The target is a RING-type domain-containing protein from Stentor coeruleus.

Target sequence: MECPVCFALYDLESNQAVKLLCCHTVCKLCINLMKNNSGSINCPQCFKITSNINMIETCQSINRILLSRNQIIEDDARNANDEICILIRNIKNRFFELKVNRNDTVKKLKELVKNVEGIDTDAQWLLYNGRGLQNEDTIRNSNIRDGHIISLVVRSFGG

Starting minibinder: SNITINEVRKAMNRLANQKDGKLSKSEKKEIEKLIDMIDDKLIELRKELSELEKEEIEDKEFKERMLNEIRVEIVRYQAFKIRFKKLMKELN

Co-folded model of the target and the binder:
Amino acid sequence: MECPVCFALYDLESNQAVKLLCCHTVCKLCINLMKNNSGSINCPQCFKITSNINMIETCQSINRILLSRNQIIEDDARNANDEICILIRNIKNRFFELKVNRNDTVKKLKELVKNVEGIDTDAQWLLYNGRGLQNEDTIRNSNIRDGHIISLVVRSFGG
Amino acid sequence: SNITINEVRKAMNRLANQKDGKLSKSEKKEIEKLIDMIDDKLIELRKELSELEKEEIEDKEFKERMLNEIRVEIVRYQAFKIRFKKLMKELN
Repeated sequence: MECPVCFALYDLESNQAVKLLCCHTVCKLCINLMKNNSGSINCPQCFKITSNINMIETCQSINRILLSRNQIIEDDARNANDEICILIRNIKNRFFELKVNRNDTVKKLKELVKNVEGIDTDAQWLLYNGRGLQNEDTIRNSNIRDGHIISLVVRSFGG
Repeated sequence: SNITINEVRKAMNRLANQKDGKLSKSEKKEIEKLIDMIDDKLIELRKELSELEKEEIEDKEFKERMLNEIRVEIVRYQAFKIRFKKLMKELN
């Protein structure tokens, strides 16, 4: 995850991600350099205006991913139960969190994704560590752990 | 300045990945030279921006997109300058 302007990796400290109203992300440093006197910016990718940028919160989905990575390094022995939180990344680089059970099937995971994104389960491809997840596998059998990222790919219809 | 953003990005990636958390004397000199080259590039980009702002171009939407491309490039070099200065301070 990196800023499209300065190419720095997002973090939880000095290079936090900010989601613009157009849903593209830019780091706080570049936001401060880009904003005009009225407190607005033009998106560096699509040029759409985001007003009152100082009132926009950091991207919660990216922050949650970063927090999960830190917890894996420091507190990997914490209370293990069957309920975990995972992050789904769509093609628009938007993340959302799902609370799932390790015994849930990938088919059920696709149903949960449909409830959030509205994408039919048959149109969903879920990728984990570069591998396609199979509907019959469980989250446990797929080795998906708390805070891990699953990429959502939607079937292409021509580009 | 003839420095490109790709050269700046490559230098930042190399210099930020110091295992000992310190910069050598030659690496500090390299960062100082990079900052100077970035400053020269920023002067050139700001001049290009000012010249384009004065240019009479009938397609106003095209002109605004060109201006924004230059503004984004200015921000890009400004951000790298800040990152190099921070690197010098933290890995001193």

All structures here are predicted, and every outcome is computed from the modelled interface rather than measured.

## Mutant 1

Problem: Binder Arg83, on helix 3, hydrogen-bonds to the backbone of target Cys6, and binder Lys86 grazes target Ser14. What do R83N and K86A do to the starting design, our incumbent?

Solution: Predicted binding is reduced, and the mutant cannot be placed reliably. Asparagine may be too short to reach that backbone, though losing the lysine could also matter.

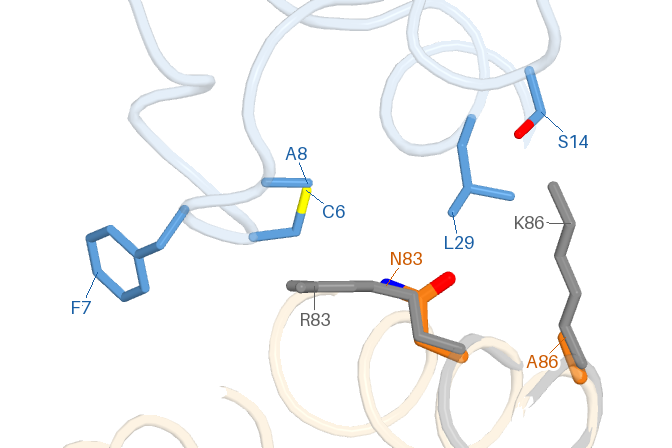
R83N and K86A near target Cys6 and Ser14, with old side chains gray, new ones orange and target residues blue. Throughout, dashed lines are the polar contacts of just the one model drawn; some don't hold up in repeat predictions, and the text doesn't count them.

## Mutant 2

Problem: Binder Arg76, also on helix 3, hydrogen-bonds to the backbone of target Pro4 and Val5 and lies against Val5 and Phe7. How does R76M fare alongside R83V, which replaces the arginine bonded to Cys6?

Solution: The pair is predicted to be very harmful, leaving the docking uncertain. Neither new side chain can donate a hydrogen bond, so both backbone anchors are presumably lost.

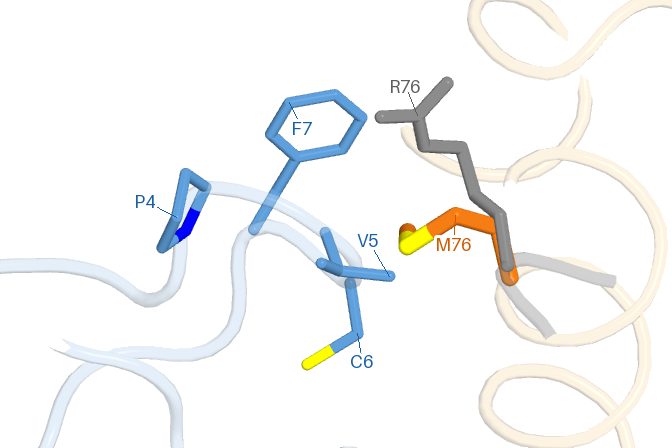
R76M overlaid on the earlier pose, beside target Pro4, Val5 and Phe7.

## Mutant 3

Problem: On helix 3, binder Asn68 rests on target Phe47 and binder Gln78 on target Leu33. What follows from N68M and Q78E?

Solution: Predicted binding is essentially unchanged, so the incumbent stays. Met68 keeps Phe47 and adds Asn42, while Glu78 still meets Leu33. Both positions seem to have some latitude, unless the effects cancel.

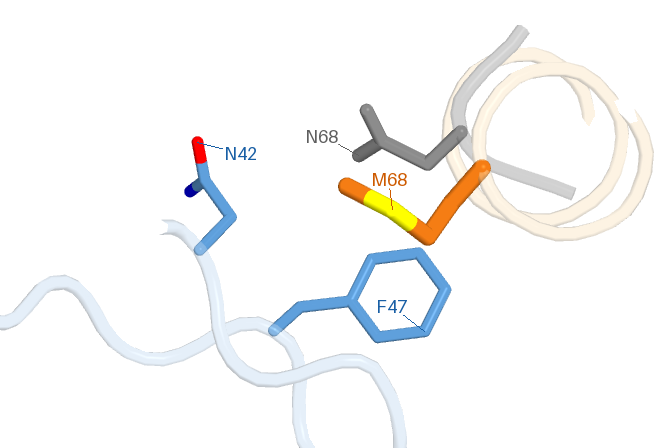
N68M beside target Asn42 and Phe47.

## Mutant 4

Problem: Binder Val75 sits mid-helix among target Val5, Cys30, Leu33 and Met34. What if V75A joins R83F, at the arginine bonded to target Cys6?

Solution: The mutant comes out behind in the prediction, with no dependable placement. Alanine may underfill the hydrophobic patch, and phenylalanine cannot replace the hydrogen bond; either could be responsible.

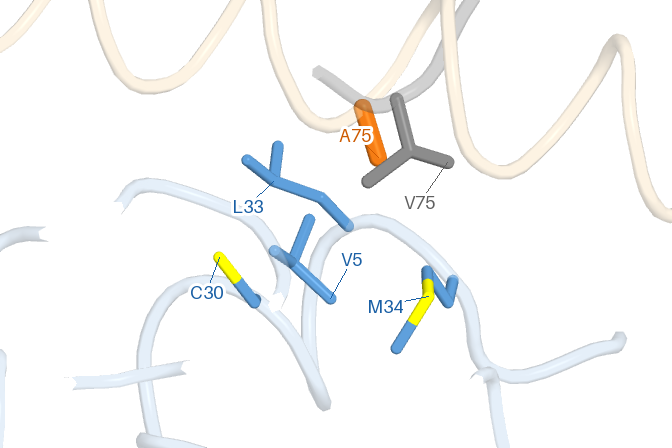
V75A among target Val5, Cys30, Leu33 and Met34.

## Mutant 5

Problem: Late in helix 3, binder Phe80 contacts target Cys6 and Phe7, and binder Ile82 contacts target Leu29 and Leu33. What is the effect of F80L with I82N?

Solution: These changes are expected to hurt. Leu80 retains only Phe7, Asn82 just brushes Leu33, and binder Val75 loses Cys30. Binder Ile5, Glu69 and Ala79 gain contact with target Phe7, Phe47 and Cys6, respectively, but apparently cannot compensate. A polar amide is plausibly a poor partner for the leucines.

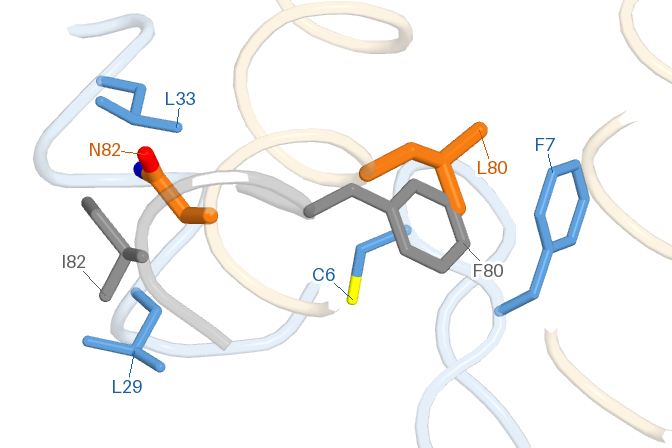
F80L and I82N beside target Cys6, Phe7, Leu29 and Leu33.

## Mutant 6

Problem: Binder Ala79 lightly touches target Cys6, Leu29, Cys30 and Leu33. What happens when A79D accompanies N68M, at the residue facing target Phe47?

Solution: The pair is predicted to destabilize the complex severely, and no trustworthy arrangement emerges. Because N68M was tolerated in mutant 3, suspicion falls on Asp79, which would push a larger, charged group into tight, nonpolar surroundings.

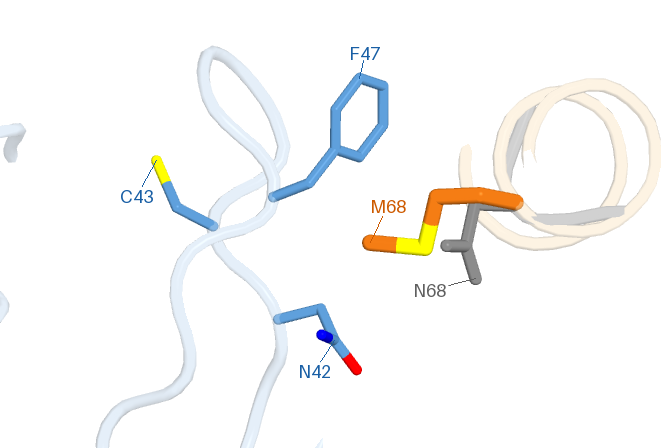
N68M overlaid on the earlier pose, near target Asn42, Cys43 and Phe47.

## Mutant 7

Problem: Binder Val72 nestles against target Val5 and Pro44, one helical turn from Arg76 and its bonds to the target backbone. How do V72I and R76Y compare with the incumbent?

Solution: They come out far behind in the prediction, without a settled binding mode. A rigid tyrosine is unlikely to reproduce arginine's hydrogen bonds, and isoleucine may crowd its site.

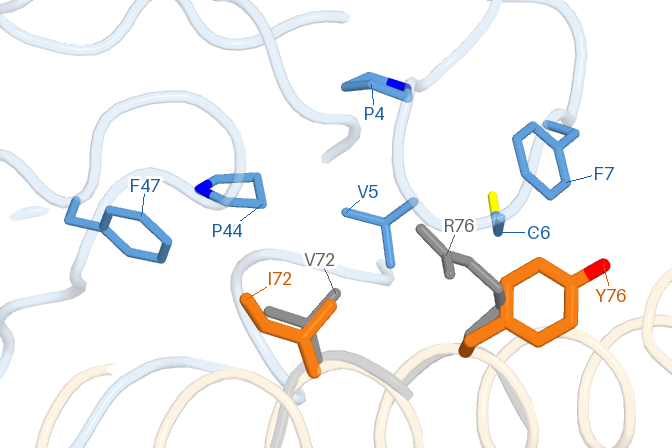
V72I and R76Y overlaid on the earlier pose, near target Pro4, Val5, Phe7 and Pro44.

## Mutant 8

Problem: V75I enlarges the binder valine facing target Val5, Cys30, Leu33 and Met34, while R83M replaces the arginine bonded to target Cys6. What results?

Solution: Predicted binding is reduced, and the binder's position is unclear. Methionine offers length without a hydrogen-bond donor, and isoleucine may fit less well than valine.

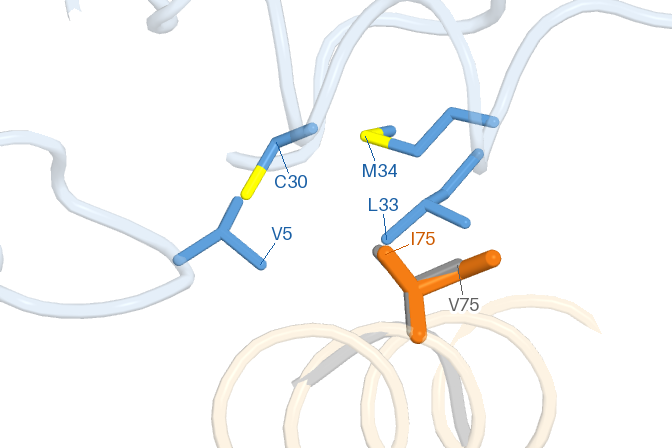
V75I overlaid on the earlier pose, among target Val5, Cys30, Leu33 and Met34.

## Mutant 9

Problem: Binder Val72 touches target Val5 and Pro44, and binder Arg76 bonds to the backbone of target Pro4 and Val5. What do V72T and R76K do?

Solution: They are expected to hurt badly, and the model finds no reliable fit. Lysine keeps the charge but lacks arginine's broad, flat array of donors, while threonine brings a hydroxyl to a nonpolar contact. Preserving charge and rough shape appears insufficient.

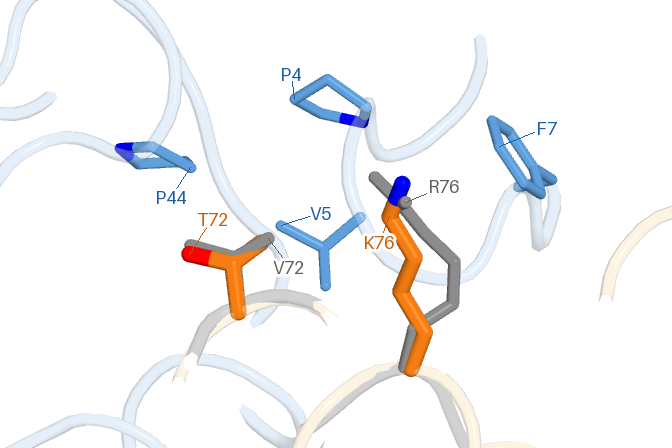
V72T and R76K overlaid on the earlier pose, near target Pro4, Val5, Phe7 and Pro44.

## Mutant 10

Problem: Binder Asn68 meets target Phe47, and binder Val75 meets target Val5, Cys30, Leu33 and Met34. How does N68Y with V75I turn out?

Solution: The combination is predicted to be harmful. Tyr68 hydrogen-bonds to the backbone of Asn42 and Cys43 and lies against both, as well as Pro44 and Phe47, but Ile75 loses Cys30. Extra bulk at either position may disturb the seating of the helix; more contacts need not mean a better design.

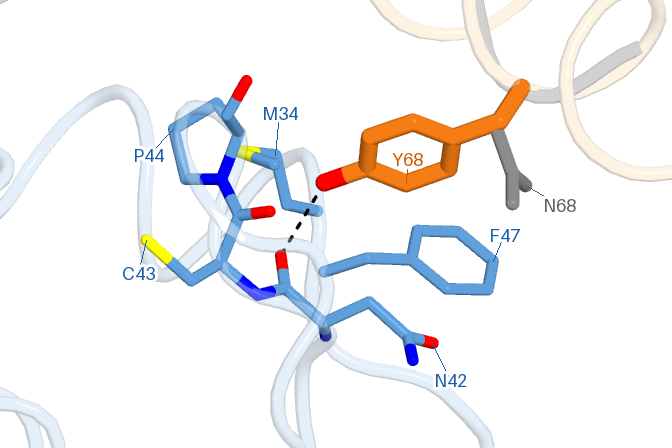
N68Y near target Asn42, Cys43, Pro44 and Phe47, with the earlier binder overlaid on the new pose.

## Mutant 11

Problem: Binder Val75 and Ala79 lie a turn apart, both facing target Cys30 and Leu33, the alanine only lightly. What comes of V75I and A79L?

Solution: Predicted binding is sharply reduced, with the docking left unresolved. Both changes add hydrophobic volume, and the likeliest reading is that there is no room for it.

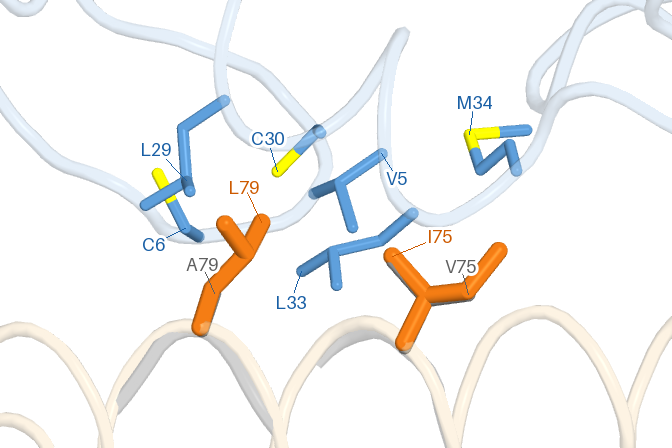
V75I and A79L overlaid on the earlier pose, near target Val5, Leu29, Cys30 and Leu33.

## Mutant 12

Problem: Binder Arg9, on helix 1, forms a salt bridge with target Glu2 and leans on Phe7. What happens if R9K is paired with R76E, at the arginine bonded to target Pro4 and Val5?

Solution: This mutant falls far behind in the prediction and has no credible placement. Lysine could in principle keep the salt bridge, whereas glutamate cannot donate to backbone carbonyls and would repel them. That makes R76E the likelier cause.

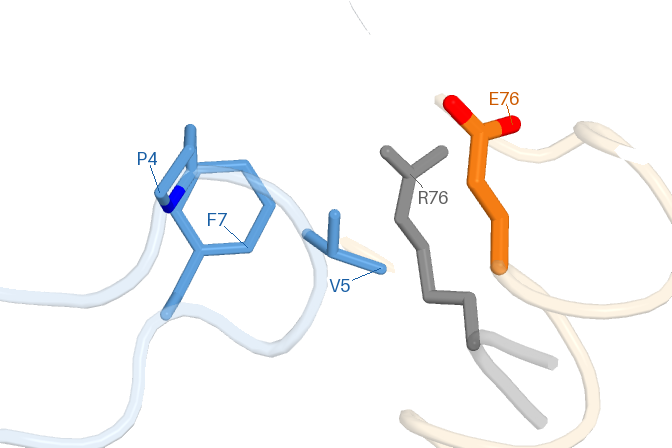
R76E beside target Pro4, Val5 and Phe7.

## Mutant 13

Problem: Binder Glu64 and Arg71, both on helix 3, make no consistent contact with the target. What is the effect of E64A and R71N?

Solution: The pair is predicted to be helpful, and this mutant becomes the incumbent. Ala64 now touches target Phe47, while Asn71 stays out of contact. A small, nonpolar, helix-favoring residue may suit the ring better than glutamate, although R71N could contribute indirectly.

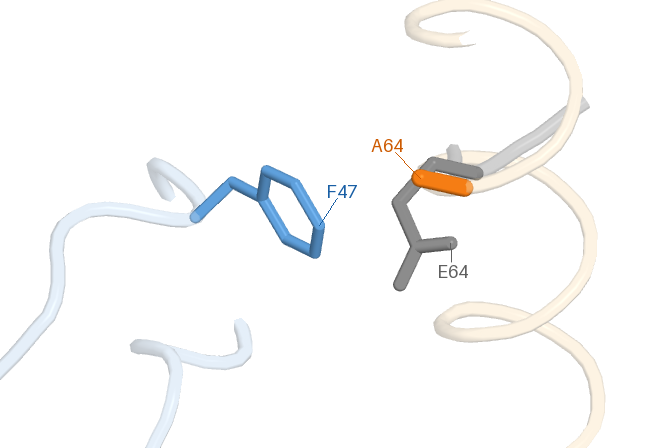
E64A beside target Phe47, with the earlier binder overlaid on the new pose.

## Mutant 14

Problem: In the new incumbent, binder Val75 covers target Val5, Cys30, Leu33 and Met34, and Ala79 skims the adjoining surface. How do V75S and A79L fare?

Solution: They are predicted to destabilize the complex greatly, leaving its geometry in doubt. Serine gives up hydrophobic surface, and leucine probably crowds the interface. A79L has now accompanied large setbacks beside both a bigger and a smaller residue 75.

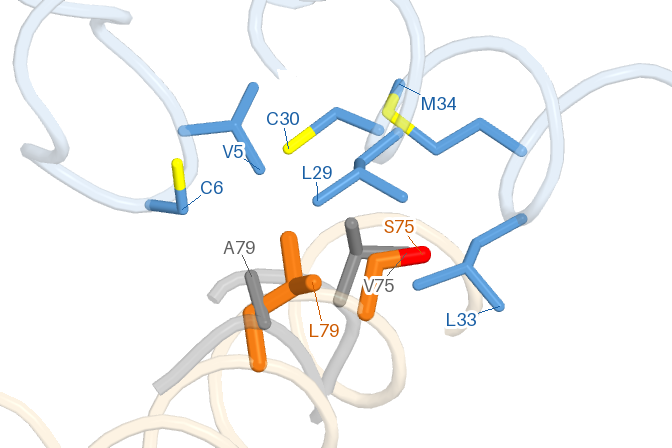
V75S and A79L near target Val5, Leu29, Cys30, Leu33 and Met34.

## Mutant 15

Problem: Binder Met12, on helix 1, has no lasting target contact, and binder Asn68 touches target Phe47. What do M12R and N68H bring?

Solution: Predicted binding is improved, and both changes pass into the incumbent. Arg12 hydrogen-bonds to the backbone of target Cys6 and Phe7. His68 contacts Asn42 and Phe47 and bonds to the Cys43 backbone. Binder Arg83 gives up Cys6, instead bonding to target Asn15 and resting on Leu29. The added backbone bonds plausibly explain the gain, though neither change is tested alone.

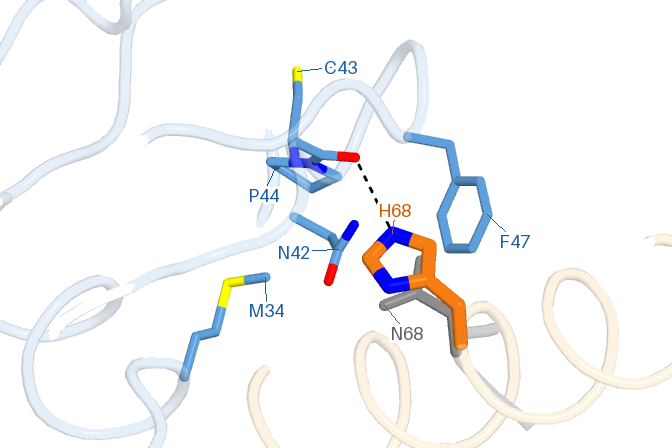
N68H near target Asn42, Cys43, Pro44 and Phe47.

## Mutant 16

Problem: Binder Arg83 now engages target Asn15 and Leu29, while binder Val75 still faces target Val5, Cys30, Leu33 and Met34. What about V75I with R83L?

Solution: The changes are expected to hurt considerably. Ile75 again loses Cys30, and Leu83 holds no stable contact. Leucine presumably lacks the reach and polar tip this site calls for, and a poorer fit at position 75 may add to the cost.

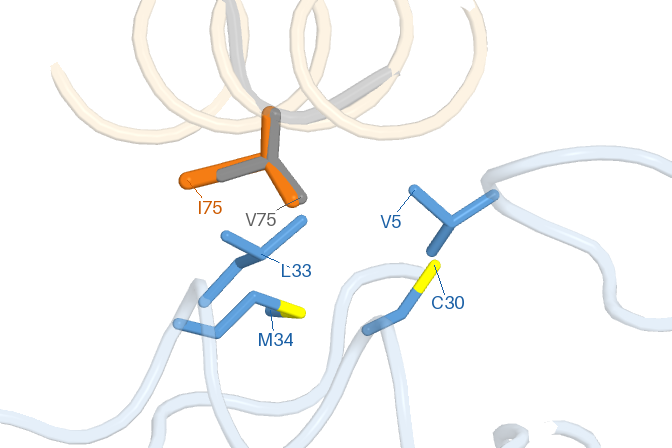
V75I among target Val5, Cys30, Leu33 and Met34.

## Mutant 17

Problem: Binder Ile5, on helix 1, only grazes target Phe7, and binder Glu58, in a loop, has no regular target contact. What follows from I5T and E58K?

Solution: The mutant comes out ahead in the prediction and takes over as incumbent. Thr5 settles against Phe7, binder Arg12 gains target Ala8, and Lys58 makes no persistent contact. The smaller threonine may let helix 1 sit closer, but the contacts cannot exclude an effect of the charge reversal.

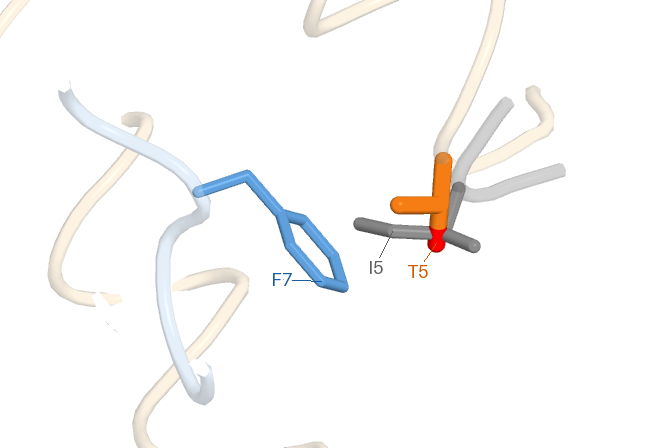
I5T beside target Phe7.

## Mutant 18

Problem: Binder Phe80 now only brushes target Cys6 and Phe7, while binder Ile82 lies against target Leu29 and Leu33. What do F80W and I82P do?

Solution: They are predicted to be very harmful. Trp80 contacts Cys6 and bonds to its backbone, and binder Ala79 gains Leu29, but Pro82 scarcely reaches Leu29. Binder Arg12 loses its Cys6 bond and Ala8 contact, and Arg76 loses its Pro4 bond. Proline probably distorts helix 3, and tryptophan may displace Arg12.

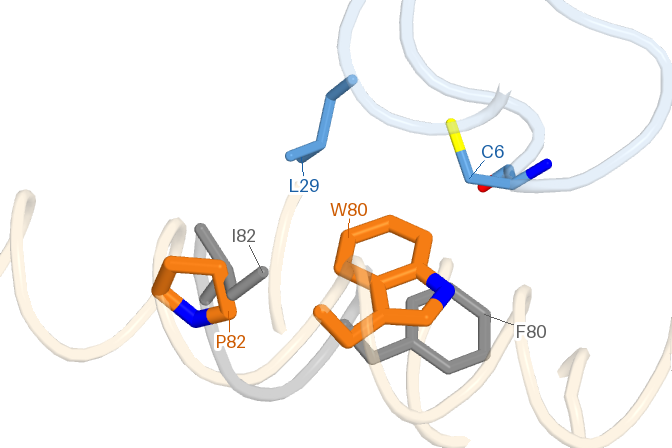
F80W and I82P near target Cys6 and Leu29, with the earlier binder overlaid on the new pose.

## The resulting design

Mutant 17 is the best overall, carrying I5T, M12R, E58K, E64A, N68H and R71N. Its interface is confidently modelled, and its predicted binding is much improved over the start.

Final sequence: SNITTNEVRKARNRLANQKDGKLSKSEKKEIEKLIDMIDDKLIELRKELSELEKEEIKDKEFKARMLHEINVEIVRYQAFKIRFKKLMKELN

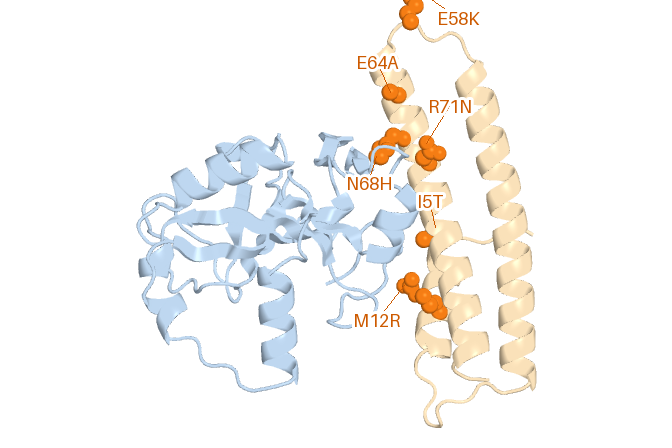
The final complex, with the target pale blue, the binder pale orange and side chains that differ from the start as orange spheres.

## What this target wants

The predictions favor arginines around the target's N-terminal loop: binder Arg76 and Arg12 for the backbone from Pro4 to Phe7, Arg9 for Glu2, and Arg83 for nearby Asn15. Binder Thr5 adds a compact contact with Phe7.

Along helix 3, they favor modest nonpolar side chains: Val72 against target Val5 and Pro44, Val75 in the patch around Cys30, a small Ala79, and Ile82 against Leu29 and Leu33. Target Phe47 is served by binder Ala64, Arg65 and His68, the last also bonding to the Cys43 backbone.

Since changes always come in pairs, individual blame remains an inference. Still, the predictions argue against replacing Arg76 or Arg83, altering Val72 or Val75, adding bulk or charge at position 79, and putting a polar residue or proline at position 82.